Ranking variants of a minibinder against a bacterial nucleotidyltransferase

The target is a bacterial nucleotidyltransferase, or possibly one domain of it: MDDRKDFLDSLEALRNALKHEKEAKNSKLIAAGIAKLFETCFEYAWKLLKQEVNKSGIEAYSPRDTIKAAGRTGVLGDVELWLGFLEDRNLSMHDYIGISNDEYLKTIKAFVIEAGKL

The starting design is a 67-residue minibinder: SSRRERLERKRQLIIGAKVENAAILAEARRTRREGPTLIVVHAVEWAEEGAEDLDEALRDVDEALAQ

Structure prediction before any mutation:
């Protein structure tokens, strides 16, 4: 399997879903669908980052450790932005407190931009 | 605010999230009668996964409150 192709496909699917952003502001159903597509694309993105840091001899086993290592090895230029994506995803997935729909949509839009640089 | 008060606030937020999650699933069932779209399929996946996580979170908070 071409992991980069899976990532690019998931990113395109997320971009297409974001065309429904206005609907998402008044539909929790649409917002939930966009959130799931973001989670899938984020999963592929951090696994690509894991592969890149492995080229430097670093084994990272979590998204947080992978993002930190990617910053240390120069794979990512803005580690704090990526740690923010991770934090907001976790607030939305595992502890439905601390982030509103509008805030999450802003995070997802910023993620699409940064993930497109990979 | 005390540990108990923070846990009670978290518990209420989890209950509210469970109600919203159930509403998403109910809306998806109504929409599916007209045929699924990609967004609706993923929203159902998100909500089903979230329901399990929220049930676990509620159990954890209730256990902590019992201590």
């Amino acid at each position: 399997m071409d992991d980069r192709k899976d990532f690019l496909d998931s990113l395109e699917a997320l971009r297409n879903a974001l065309k429904h952003e206005k609907e998402a502001k008044n539909s929790k159903l649409i917002a939930a669908g966009i959130a799931k597509l973001f989670e899938t694309c984020f999963e592929y993105a951090w696994k690509l980052l894991k592969q890149e840091v492995n080229k430097s001899g670093i084994e990272a086993y979590s998204p947080r450790d992978t993002i930190k290592a990617a910053g240390r090895t120069g794979v990512l230029g803005d580690v704090e932005l990526w740690l923010g994506f991770l934090e907001d995803r976790n607030l939305s997935m595992h502890d439905y407190i601390g982030i509103s729909n509008d805030e999450y949509l802003k995070t997802i839009k910023a993620f699409v931009i940064e993930a497109g640089k990979l | 605010s005390s540990r108990r008060e923070r846990l009670e606030r978290k518990r209420q937020l989890i209950i509210g999230a469970k109600v919203e999650n159930a509403a998403i699933l109910a809306e998806a069932r109504r929409t599916r009668r007209e045929g699924p779209t990609l967004i609706v399929v993923h929203a159902v996946e998100w909500a089903e996964e979230g329901a399990e996580d929220l049930d676990e979170a509620l159990r954890d908070v209730d256990e902590a409150l019992a201590q």

Every structure and binding outcome here is a computed prediction, and none is a measurement.

The first mutant is E49F, in the binder's second helix, where E49 forms a salt bridge with target K36 but also lies near the like charge of target E39. It ranks worse than the start. The calculation cannot place the mutant reliably, but the salt bridge may be worth more than relief from the repulsion.

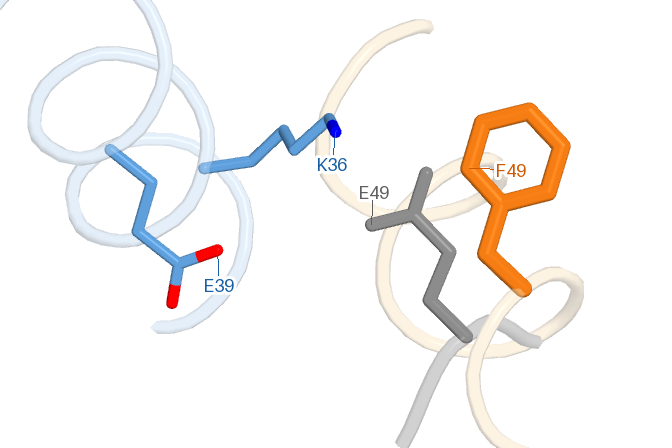
E49F is shown beside target K36 and E39, with the old side chain gray, the new one orange and the target's residues blue. Dashes in these pictures mark polar contacts in a single prediction; the text goes by what most predictions agree on, which may be fewer bonds.

K10Y/A28E changes the first helix, where K10 has no lasting target contact and A28 only grazes target L29. The pair is disfavored by the calculation. No dependable bound structure emerges, and this mutant alone cannot show which edit is responsible.

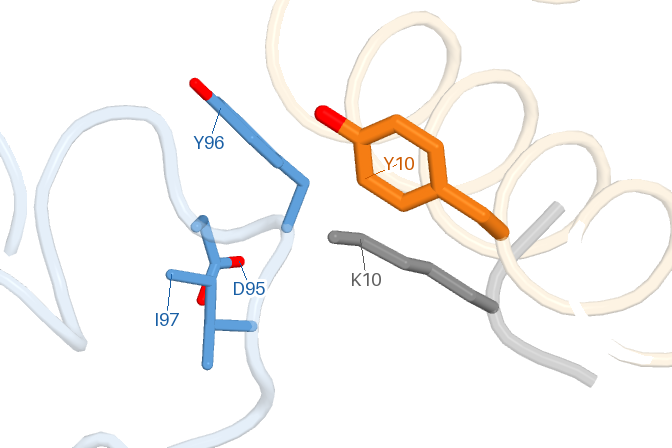
K10Y is shown with target D95, Y96 and I97.

W46I replaces a second-helix tryptophan that lies against target A32, A35 and K36 and hydrogen bonds to target E39. The edit is predicted to impair binding severely. The mutant's placement is uncertain, though isoleucine presumably replaces neither the ring's broad surface nor its hydrogen bond donor.

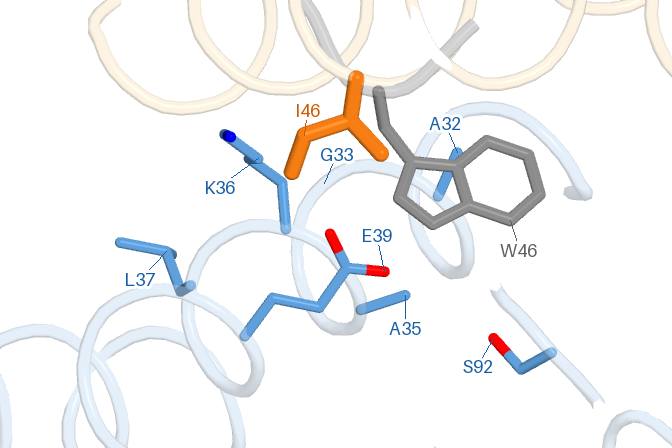
W46I is laid onto the earlier design's pose, near target A32, A35, K36 and E39.

K10Y now comes alone, replacing the first-helix lysine that has no steady partner. It ranks about level with the start, which is retained. The tyrosine merely brushes target H94. This suggests that the earlier pair suffers from A28E, alone or in combination, perhaps because it puts a larger, charged side chain beside target L29.

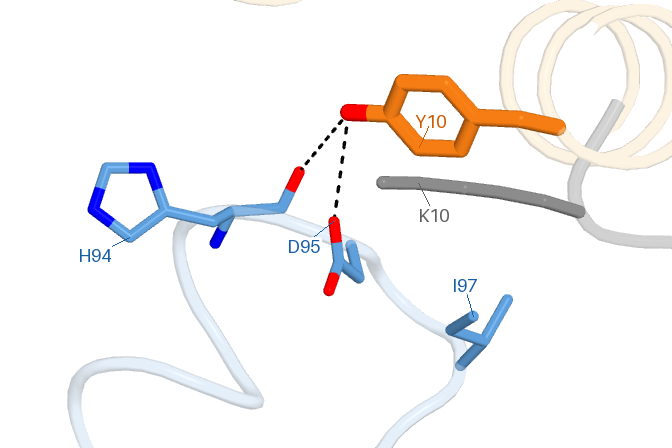
K10Y is shown with target H94, D95 and I97.

I24L changes a first-helix residue that rests on target K28, L29 and A32. It is strongly favored by the calculation and becomes the best design so far. The leucine keeps target K28 and L29 but leaves A32. Elsewhere, binder T31 now meets target L29 and binder L38 meets target L37, while binder E20 stops packing against target K28 and binder W46 loses its hydrogen bond. Moving the side chain's branch away from the backbone may let both helices settle better, and leucine generally suits a helix more than isoleucine does.

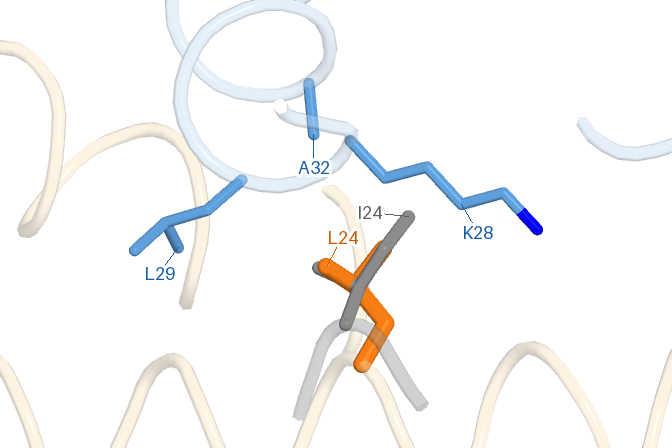
I24L is shown against target K28, L29 and A32.

With I24L carried forward, I39L makes the same swap in the second helix, where I39 nestles against target A17, H20 and I30. This mutant ranks far worse. The leucine trades target A17 for G33, and binder L38 loses target L37, although binder A17 and L54 gain contact with target Y96. The site seems to select for shape as well as hydrophobicity.

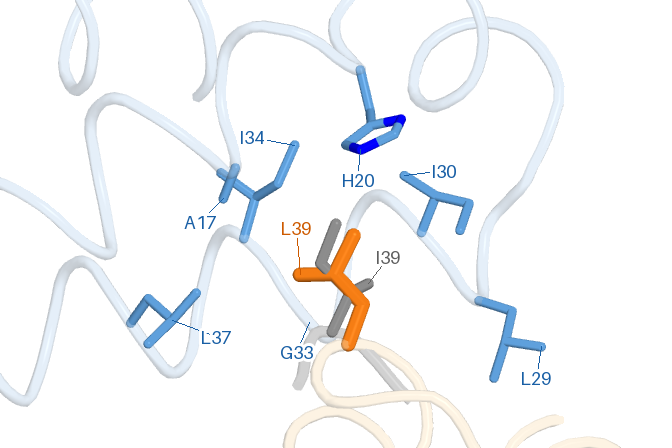
I39L is shown among target A17, H20, I30, G33 and L37.

W46H alters the tryptophan, which in the best design so far covers target A32, A35, K36, E39 and H94. The calculation strongly disfavors it. Histidine holds only target A32 and K36. Taken with W46I, this suggests that the position needs a large ring, and that a smaller aromatic hydrogen bond donor is not enough.

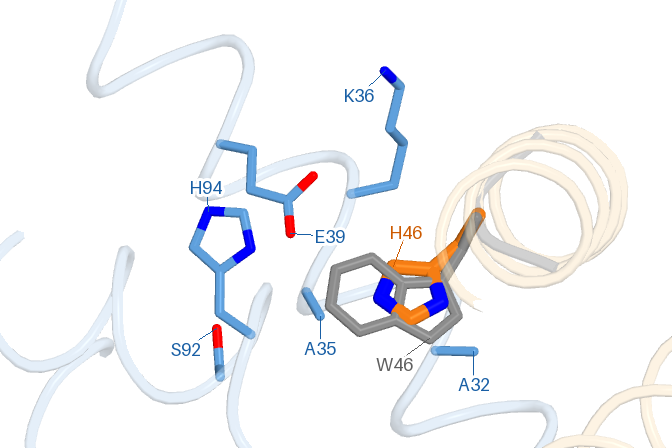
W46H is shown with target A32, A35, K36, E39 and H94.

L54Q replaces a second-helix leucine that only just reaches target H94. It is predicted to impair binding greatly, and no reliable complex is found. So faint a contact does not explain so large a loss.

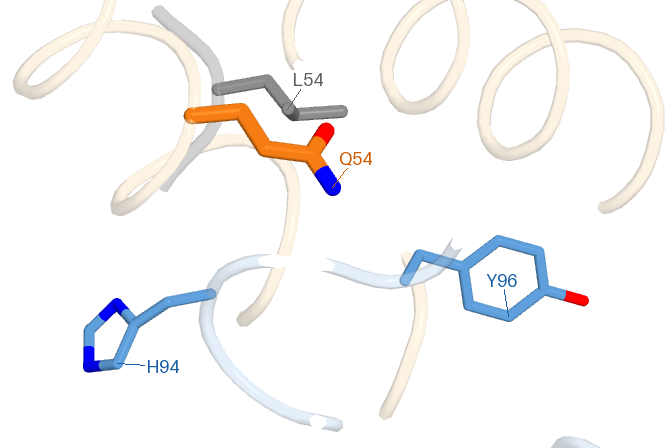
L54Q is shown near target H94 and Y96.

L13Y changes a first-helix leucine that leans on target I97. The ranking is essentially unchanged, and the edit is not kept. The tyrosine preserves that packing and adds hydrogen bonds to the backbone of target Y96 and I97. These may only repay the cost of stripping water from the polar groups.

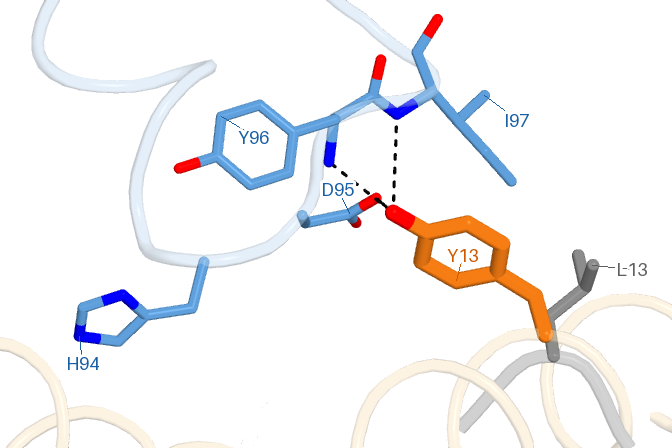
L13Y is shown with target H94, D95, Y96 and I97.

I39V shortens the binder isoleucine that sits against target A17, H20 and I30. It ranks far below the best design so far and has no trustworthy placement. Valine keeps the branching but lacks a carbon, so it probably underfills the site.

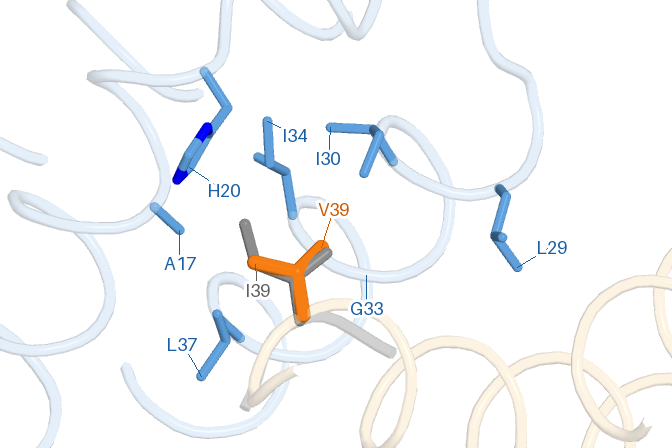
I39V is shown among target A17, H20, I30 and G33.

E20F/I39P edits both helices: E20 lightly touches target K28, while I39 contacts target A17, H20 and I30. The pair is heavily disfavored by the calculation, which leaves the bound arrangement unresolved. Proline tends to disrupt helices and position 39 is already sensitive, but the effect of E20F cannot be separated out.

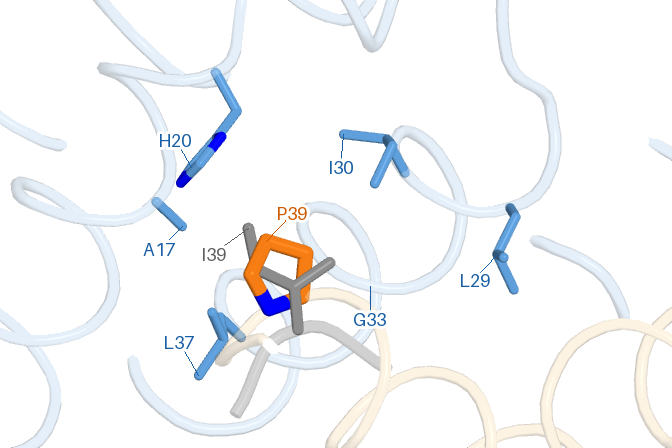
I39P is shown with target A17, H20, I30 and L37.

H42N/D53V alters the second helix, where H42 lies over target G33, K36 and L37 and D53 skims target H94. The pair is predicted to improve binding, and both edits join I24L in the best design so far. The asparagine keeps the histidine's partners, the valine lightly touches target M93 and H94, and binder L54 now rests on target Y96. A compact residue may fit better at 42, or removing the charge at 53 may ease the approach to the target's loop, but neither edit is tested alone.

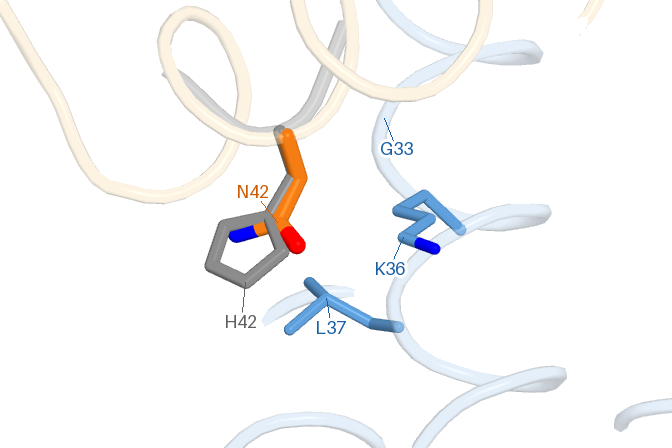
H42N is shown against target G33, K36 and L37.

T31A trims a first-helix threonine that contacts target L29. The calculation is about indifferent, so the threonine stays. The alanine scarcely reaches target L29, while binder L24 picks up target A32, which may offset the loss.

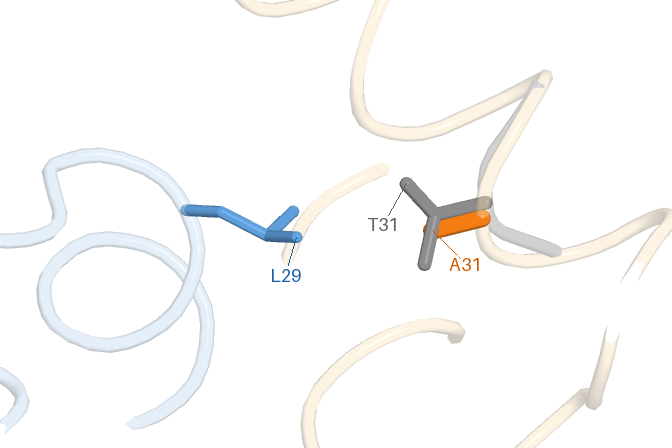
T31A is shown beside target L29.

G50K replaces a second-helix glycine that makes no consistent target contact. It ranks better and is added to the best design so far. The lysine lies along target M93 and hydrogen bonds to the backbone of target S92 and M93. Binder W46 regains its hydrogen bond to target E39, and binder W46 and E49 both meet target M93. Lysine likely suits this loop because its hydrocarbon stem can pack while its amine reaches exposed carbonyls. Replacing glycine may also steady the helix.

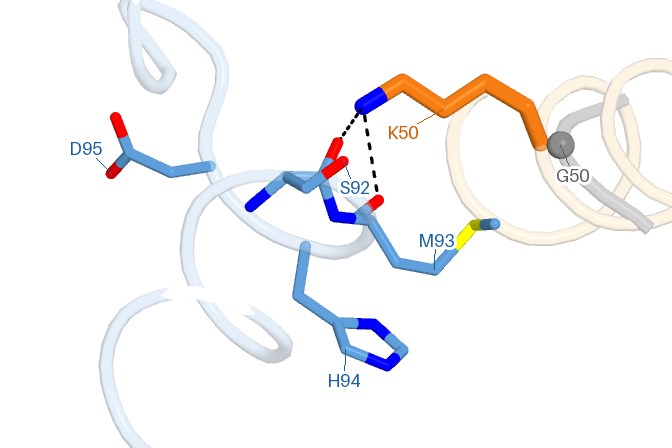
G50K is shown with target S92, M93, H94 and D95.

N42W/K50L replaces the asparagine over target G33, K36 and L37 and the lysine bonded to target S92 and M93. It is predicted to impair binding sharply. The tryptophan has the same partners as the asparagine, and the leucine still touches target M93 but cannot make the backbone hydrogen bonds. Binder L38 and E45 lose their packing on target L37 and K36, respectively, and binder W46 touches target E39 without a hydrogen bond. Crowding at 42, the missing amine at 50, or both could be responsible.

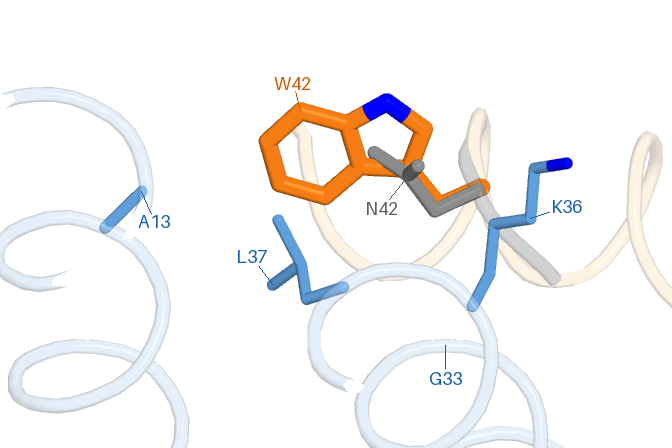
N42W is shown with target A13, G33, K36 and L37.

A28V enlarges the first-helix alanine at the edge of target L29. The mutant ranks much worse. The valine does make fuller contact with target L29, but binder K50 loses its hydrogen bond to the backbone of target M93. Extra bulk here may shift the binder and disturb distant contacts, which would also fit the mutant containing A28E.

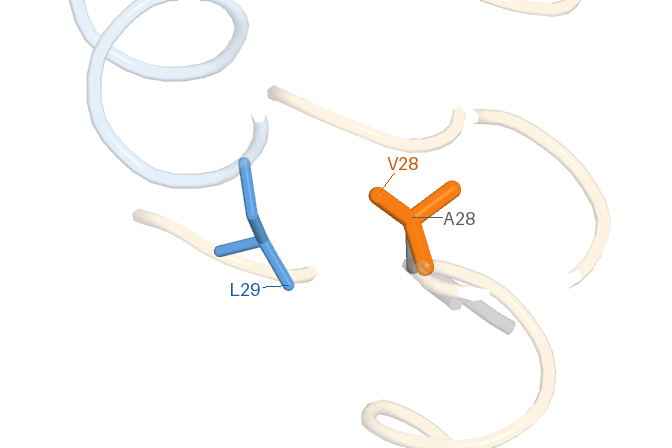
A28V is shown beside target L29.

I14N replaces a first-helix isoleucine that lies against target Y96. It is strongly disfavored by the calculation, with no convincing bound structure. A short polar amide is probably a poor substitute for hydrocarbon against the aromatic ring, and asparagine is also less suited to a helix.

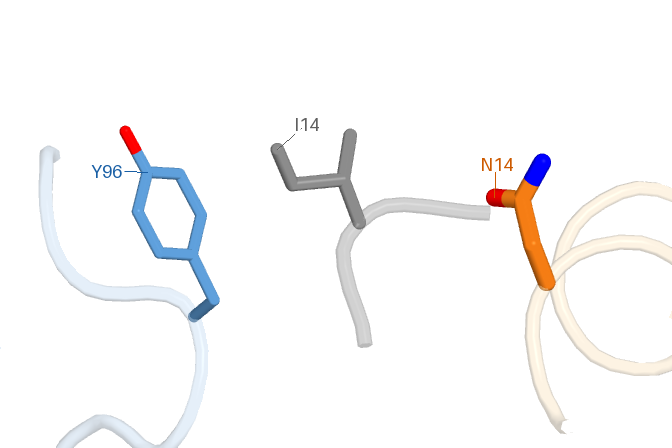
I14N is laid onto the earlier design's pose, next to target Y96.

The best design overall carries I24L/H42N/G50K/D53V, ranks far better than the start and has a confidently predicted interface: SSRRERLERKRQLIIGAKVENAALLAEARRTRREGPTLIVVNAVEWAEEKAEVLDEALRDVDEALAQ

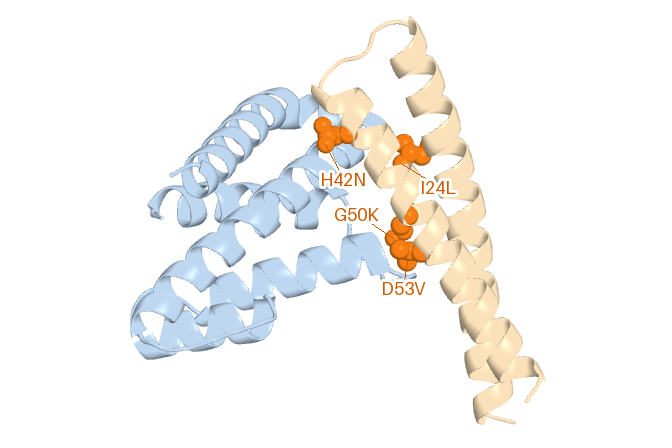
The whole final complex is shown with the target pale blue, the binder pale orange and the side chains that differ from the start as orange spheres.

The predictions favor a binder that covers the target's helical surface with closely matched hydrophobic side chains. They call for isoleucine at 39 against target A17, H20 and I30, tryptophan at 46 across target A32, A35 and K36 with a hydrogen bond to target E39, and leucine at 24 on target K28 and L29. Binder E20 and E49 form salt bridges with target K28 and K36, respectively, though only E49 is tested alone.

At the target's loop from S92 to Y96, the predictions favor a lysine at 50 that can reach the backbone, and hydrophobic residues at 14 and 54 against target Y96. Asparagine at 42 and valine at 53 are favored as a pair. Binder positions 10, 13 and 31 tolerate the single edits tried. The calculation argues against reshaping 39, shrinking 46, enlarging 28, putting polar amides at 14 or 54, exchanging the charge at 49 for phenylalanine, and combining a bulky 42 with a nonpolar 50.